# Side-chain replacements in a minibinder against a Lachnospiraceae methyltransferase

The target is a class I SAM-dependent methyltransferase from Lachnospiraceae, or possibly one domain of it.

Target sequence: MREKTNYGNWDGKGSLLDIGCGAAALTVRCAKAFPEAEITAIDYWGAEWNYAKEQCEKNARAEGVADRISFQKGDAAKMEFADGTFDAAVSNLVFHEVRSAKDKRDVVKEALRVVKKGGVFSFQDMFSQKALYGDMDQFLRELREEGISEVHYIGNLEKKLDFIPGFVTTPWMISGMGILYGKK

Starting minibinder, 67 residues: EEEEEEESEKSIIKLTILTALTTSKDLSEEDIVSVARPFLKYFSNNHDSSVAEAAEKALKEILEEFQ

Structure prediction before any mutation:
Amino acid sequence: MREKTNYGNWDGKGSLLDIGCGAAALTVRCAKAFPEAEITAIDYWGAEWNYAKEQCEKNARAEGVADRISFQKGDAAKMEFADGTFDAAVSNLVFHEVRSAKDKRDVVKEALRVVKKGGVFSFQDMFSQKALYGDMDQFLRELREEGISEVHYIGNLEKKLDFIPGFVTTPWMISGMGILYGKK
Amino acid sequence: EEEEEEESEKSIIKLTILTALTTSKDLSEEDIVSVARPFLKYFSNNHDSSVAEAAEKALKEILEEFQ
């Protein structure tokens, strides 16, 4: 079995995973921002998943990036990818909704599992809500002890914005919102 | 070597800003800058000048994609 360890830094090329892609807005933005990246995008999508997947593919085609994106049905709590499959991973406002995982920190760890060593990640969720994630300072220490080489957290984004961006439409979306990013 | 490290720093910062931008289709340039500002401040305050430069380049590239 070939070793899957990758010690290189991510240069915007290679493979990127979008976890919980929804209608593919972040997926398409990443494809445009990193024109040499190959993107895999997963979502559960629910009972109408086939239709939702087709809409993602249509959106990507309309934006001219479909050839570099593969959309797949998947469960963020237990993905069917080997350890260290991707050079980069992103996720936006998904981890708190993963019902198959009682501890949402396990979903973050599953996402990090599929990132290559030296690969990069950027996850946004309601990380500062202690009911969901506990003490984030403690969680960051755990991740570092488990071998994540760089992990950073910018919390309480709702307090740092000069205005409420158009994407924030409900009070719960701004409560404890933060971004967890770094290099594995 | 230095170019590869600088490109990697730009890539992670760019990815971070993109992640903070959510599903809204109609983000203005001002909205994008406002979302990016906390990250630019963080990077300029907690890293050397090469990281701050990478952050500025990342924002510029994002704004070009939204135009």

Every structure and every change in binding described here comes from computation, not from measurement.

## S8A

Replacing S8 with alanine in the binder's first helix leaves predicted binding essentially unchanged. The serine hydrogen-bonds to the backbone of target W10, whereas alanine, with no hydroxyl, rests against target N9. Binder L18 also loses its contact with target C30. The hydrogen bond seems dispensable here, and the starting design remains the baseline.

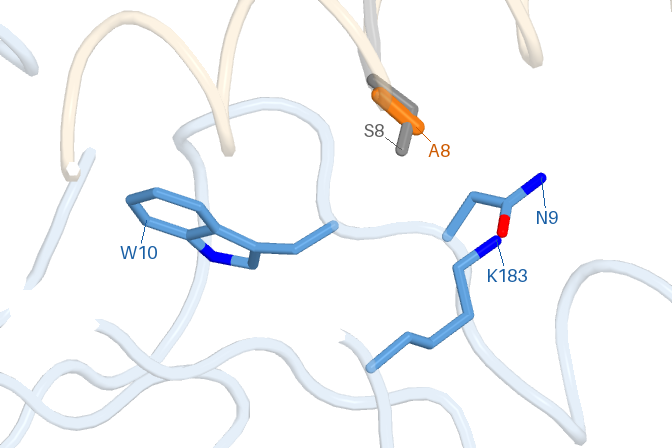
S8A beside target N9, W10 and K183, with the old side chain in gray, the new one in orange and target residues in blue. Each close-up shows one of several predicted models, with close polar atoms joined by dashes; the text counts only contacts that most of the models share.

## E29Y

E29Y, in the binder's second helix, brings a large predicted gain. Neither side chain makes a lasting contact with the target, so the effect is presumably indirect. Elsewhere, binder S11, L18 and L27 pick up target D11, F34 and R29 respectively, while binder T23 leaves target A25. These shifts do not clearly explain so large a gain. The mutant becomes the baseline.

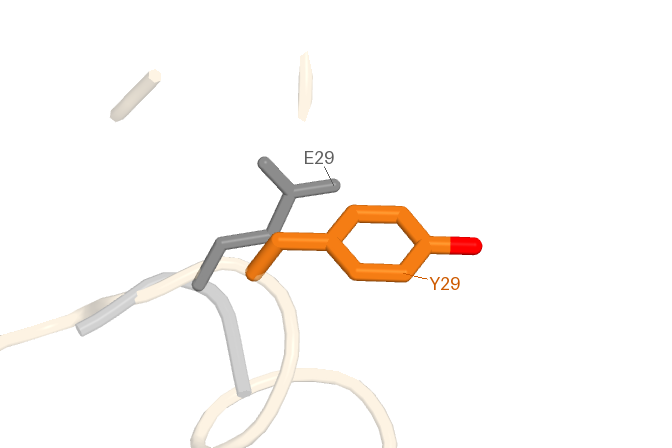
E29Y on the binder, with no target residue near enough to draw.

## L15M

With L15M in the first helix, the binder is predicted to bind more weakly. Methionine keeps the leucine's contacts with target F34 and V90 and extends to target W10, V120, F121 and S122. Binder V35 gains target L161, but binder S8 loses its hydrogen bond and binder L18 leaves target F34. In this setting, the longer side chain may gain its reach at its neighbours' expense. The baseline keeps L15.

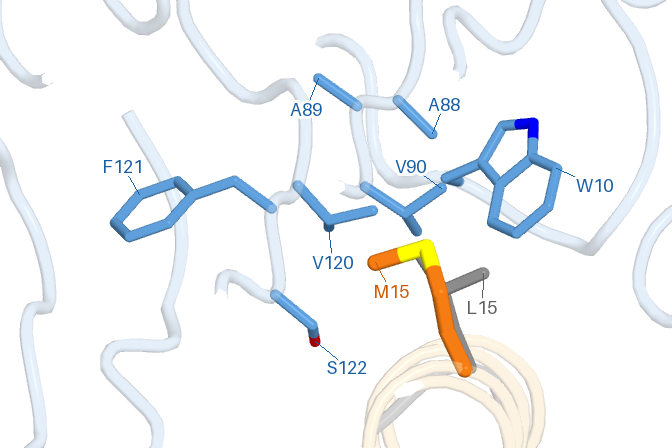
L15M among target W10, V90, V120, F121 and S122.

## L15M, T16S and D31E

Combining L15M and T16S in the first helix with D31E in the second produces a large predicted loss. In the baseline, L15 lies against target F34 and V90, T16 against target I179 and Y181, and D31 against target F163. The mutant cannot be placed reliably on the target, so there are no new contacts to explain the loss or divide it among the replacements. It is dropped.

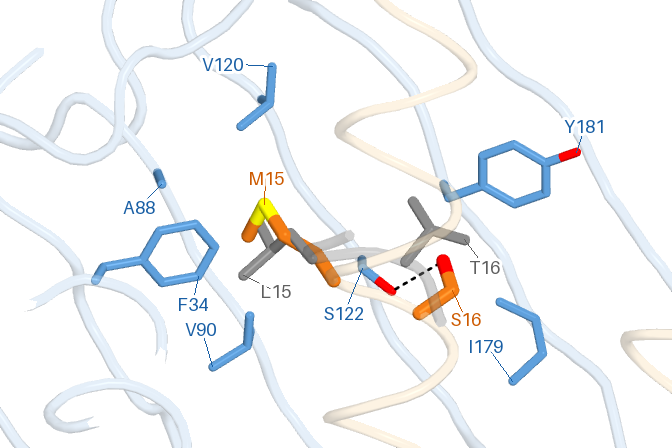
L15M and T16S with target F34, V90, I179 and Y181.

## T19L

The first-helix mutant T19L scores far below the baseline. The threonine hydrogen-bonds to target S122 and sits against it and target I179, while its backbone bonds to target Q124. Leucine removes the hydroxyl and adds bulk, which this version of the binder may be unable to accommodate. That remains an inference, because the mutant's binding mode is uncertain. The baseline stands.

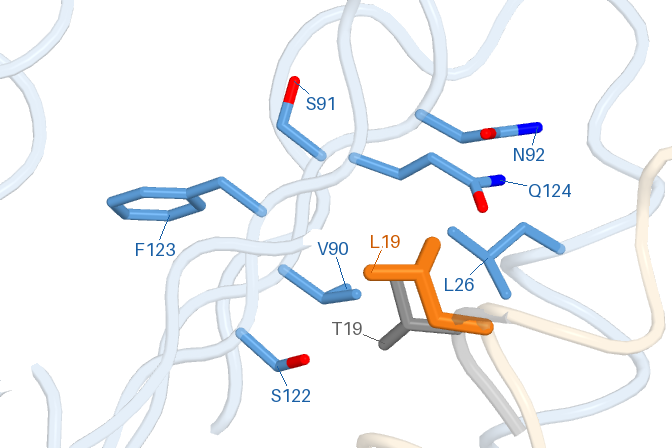
T19L with target L26, N92, S122, F123 and Q124.

## E65D

Shortening a side chain in the binder's third helix, E65D, makes the modelled interface deteriorate sharply. Glutamate lies along target K32, but aspartate only grazes target K32 and A33. Binder F66 also loses target K32, and binder L18 loses target F34. Since the charge is conserved, reach is the likelier issue. The replacement is not kept.

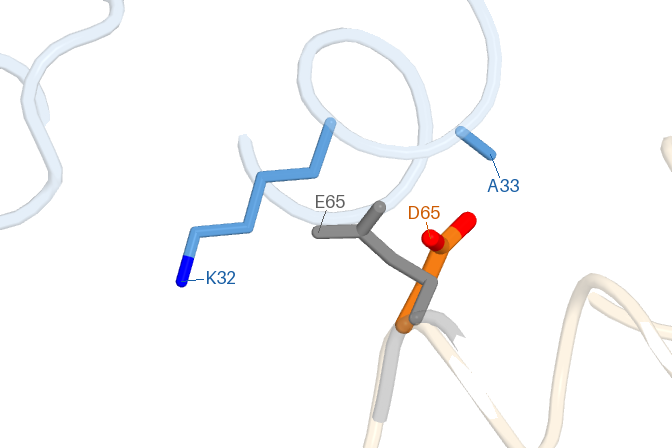
E65D next to target K32 and A33.

## K14G, L18M and Y42A

Predicted binding is greatly reduced by K14G and L18M in the first helix together with Y42A in the second. In the baseline, K14 bonds to the backbone of target A33 and covers target A33 and F34, L18 also meets F34, and Y42 hydrogen-bonds to target H152. No dependable arrangement emerges for the mutant. Stripping two long side chains and putting glycine in a helix are plausible causes, though neither is isolated. The mutant is set aside.

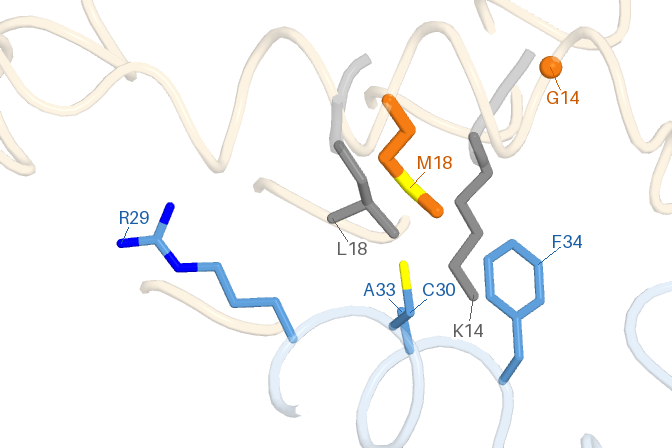
L18M and K14G, overlaid on the earlier design's pose, near target R29, C30, A33 and F34.

## E7D, S8A and A20V

The first-helix replacements E7D, S8A and A20V together give a large predicted loss. Binder position 7 gives up a marginal contact with target D11, and position 8 again trades its hydrogen bond for contact with target N9. Valine presses on target Q124, L157 and I179, where A20 only skimmed Q124 and I179. Binder T16 gains a hydrogen bond to target S122, but binder T19 loses its backbone bond to target Q124.

S8A alone was neutral in the starting design, so suspicion falls on the other replacements or the combination, perhaps through crowding near target Q124. None is carried forward.

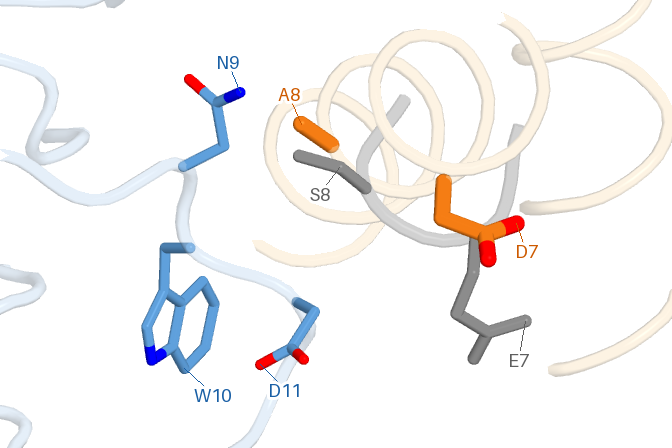
S8A and E7D beside target N9, W10 and D11.

## E9W, L15M and T19L

With E9W, L15M and T19L, all in the first helix, the binder is predicted to bind far more tightly. Tryptophan lies against target Y181, where glutamate had no stable partner. M15 retains target F34 and V90 and adds V120, F121 and S122. L19 loses the threonine's side-chain hydrogen bond but fits against target N92, S122, F123 and Q124, keeping the backbone bond to Q124. Among other shifts, binder E5 forms a salt bridge with target K183 and binder T16 leaves target Y181.

L15M and T19L were each unfavourable alone, so their effects depend on context. W9 may seat the helix in a way that suits them, or the two may suit each other. All three enter the baseline.

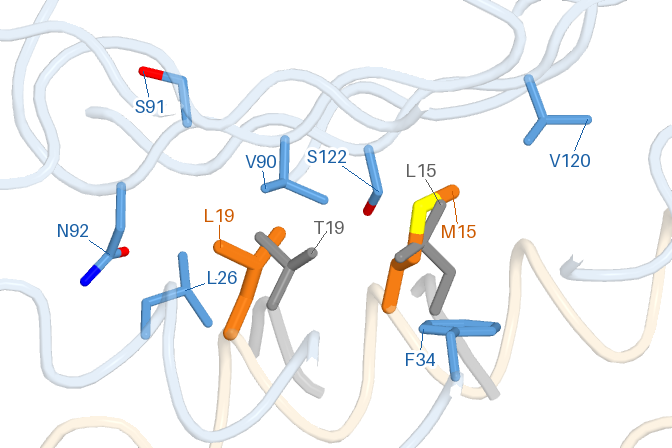
T19L and L15M among target L26, F34, V90, N92, V120 and S122.

## P38V

The modelled interface improves with P38V in the second helix. Proline contacts target F163, and valine contacts both F163 and L161. Binder T22 gains target A25 and L26 and a hydrogen bond to target R29, while binder L27 and F66 lose target R29 and K32 respectively. Valine probably covers this hydrophobic patch better, and restoring a backbone NH may also steady the helix. V38 is carried forward.

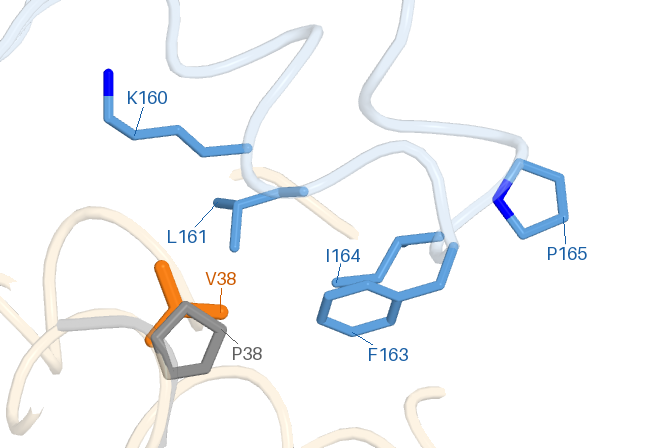
P38V with target K160, L161, F163, I164 and P165.

## W9T, L21W and Y42V

The mutant carrying W9T and L21W in the first helix and Y42V in the second scores far below the baseline. Threonine loses the contacts W9 makes with target Y181 and K183. W21 leans on target R29 in place of L21's backbone hydrogen bond. V42 keeps target I154 and reaches K160, but gives up both packing and a hydrogen bond with target Y181, which binder H47 also leaves. Uncovering Y181 is a likely cause, although the replacements cannot be separated. The baseline is retained.

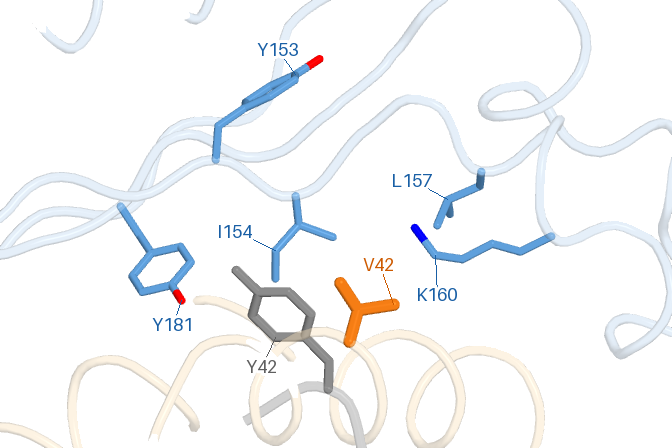
Y42V near target Y153, I154, L157, K160 and Y181.

## E4P, L27R and F43Y

Predicted binding is reduced by E4P in the first helix, L27R in the following loop and F43Y in the second helix. Proline makes firmer contact with target N9, and Y43 meets target Y181 as phenylalanine does. Arginine only brushes target R29 and I164, whereas leucine sits against I164. Binder W9 and V38 gain contacts, but binder V35 and F39 lose target F163 and L157, and binder L21 loses its bond to target R29. Poorer hydrophobic packing may account for the result, and the set is discarded.

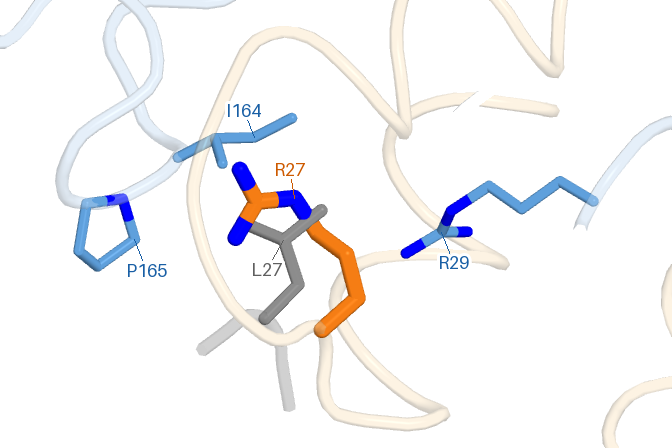
L27R beside target R29, I164 and P165.

## Y42F

Y42F, in the second helix, scores about level with the baseline. Phenylalanine preserves the contacts with target I154 and Y181 and loses only the hydrogen bond to Y181. This suggests that the ring matters more than the hydroxyl. Y42 stays in the baseline.

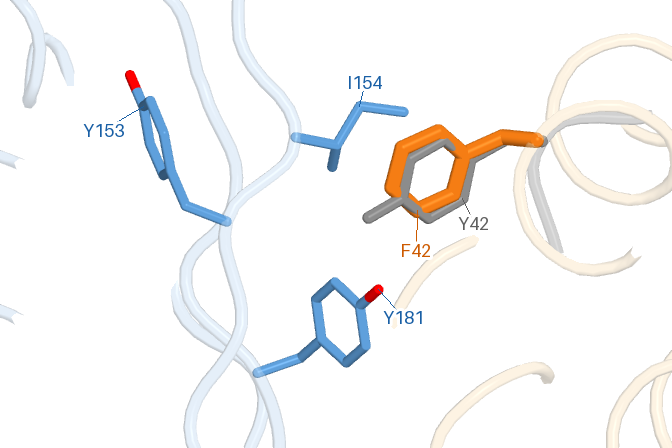
Y42F with target Y153, I154 and Y181.

## E5K, F43L and E65A

One replacement in each helix, E5K, F43L and E65A, adds up to a predicted loss. Lysine forfeits the salt bridge to target K183 and makes only glancing contact with target N9. L43 still meets target Y181, but A65 scarcely reaches target K32 and A33, much like the earlier aspartate. Binder W9 and I12 also lose target K183, and binder Y42 moves its hydrogen bond from target Y181 to the backbone of Y153. Any of the three could contribute, and none is kept.

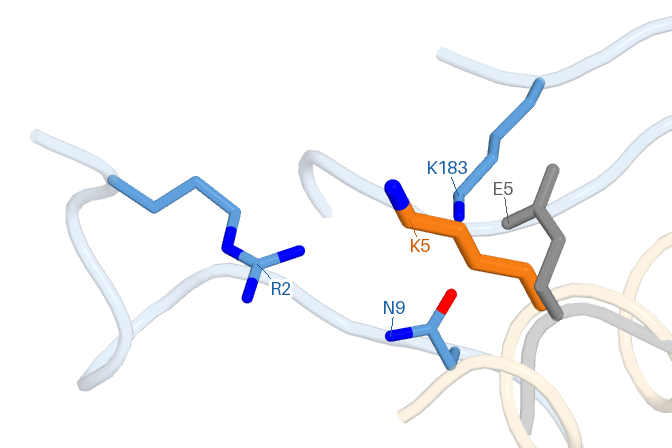
E5K near target R2, N9 and K183.

## S11N, E53R and E65L

Predicted binding is improved by S11N in the first helix with E53R and E65L in the third. Asparagine keeps the serine's contacts with target W10 and F34 and adds a hydrogen bond to the W10 backbone. Binder position 53 has no lasting target contact before or after. L65 lies against target K32 and A33, which fits the idea that this position needs reach more than charge. The backbone of binder L19 also gains a bond to target N92. Credit belongs to the set, which becomes the baseline.

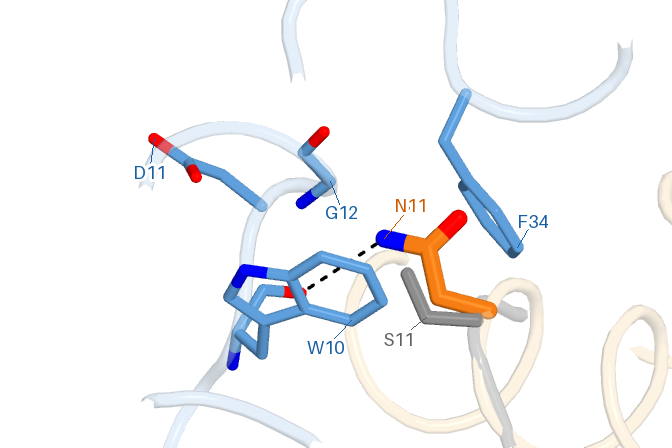
S11N with target W10, D11, G12 and F34.

## E5V

E5V, near the start of the first helix, makes no appreciable difference to predicted binding. In this baseline the glutamate sits near the like charge of target E150. Valine removes that pairing but only skims target N9 and K183, so it may offer little in exchange. The baseline keeps E5.

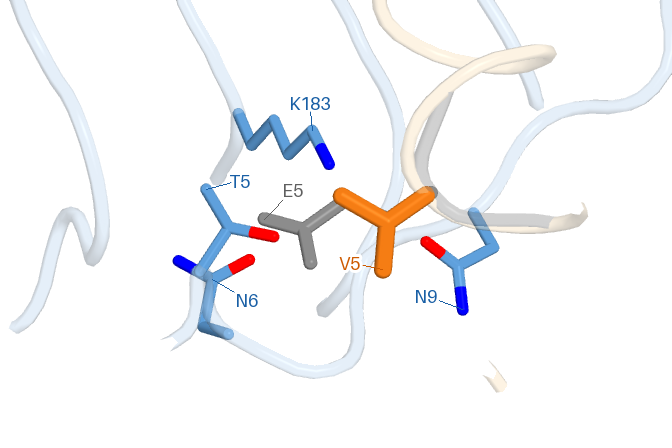
E5V beside target T5, N6, N9 and K183.

## T23S

Predicted binding is essentially unchanged by T23S at the end of the first helix. Serine keeps the hydrogen bond to target Q124 and the contact with target F167, and adds a hydrogen bond to target N92. Neither the extra bond nor the missing methyl appears to matter much, and T23 is retained.

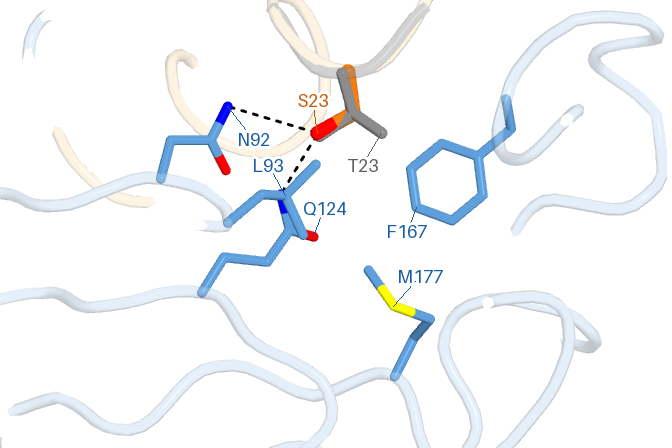
T23S among target N92, L93, Q124, F167 and M177.

## The resulting design

The best design carries E9W, S11N, L15M, T19L, E29Y, P38V, E53R and E65L. It is predicted to bind far more tightly than the starting design, and its interface is modelled with confidence.

Final sequence: EEEEEEESWKNIIKMTILLALTTSKDLSYEDIVSVARVFLKYFSNNHDSSVARAAEKALKEILELFQ

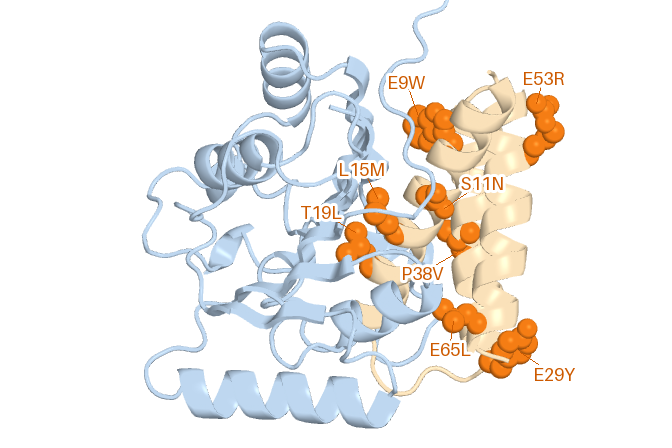
The final complex, with the target in pale blue, the binder in pale orange and side chains that differ from the start as orange spheres.

## What this target wants from a binder

The predictions favor a first helix with a largely hydrophobic face. Binder W9 and I12 cover target Y181 and K183, M15 reaches target F34, V90 and V120 through S122, and L19 sits among target L26, N92 and S122 through Q124. M15 and L19 are favored together with W9, but not singly. Hydrogen bonds accompany this face: binder N11 and K14 to the target backbone at W10 and A33, and binder T16, T22 and T23 to target S122, R29 and Q124. Serine serves about as well as threonine at position 23.

On the second helix, the models favor nonpolar side chains at 35, 38 and 39 against the hydrophobic stretch from target I154 to I164, with valine preferred to proline at 38. An aromatic ring at 42, with or without a hydroxyl, suits target I154 and Y181. On the third helix, position 65 appears to need enough length to lie against target K32, and need not be acidic. Tyrosine at binder position 29 is strongly favored, for reasons the contacts leave open.

The predictions argue against shortening position 65, and against the combinations that uncover target Y181, strip binder K14 and Y42, enlarge binder A20 or put a charge at binder L27. An added contact or hydrogen bond does not by itself ensure a predicted gain, and a replacement that scores poorly alone can still belong in a favorable combination.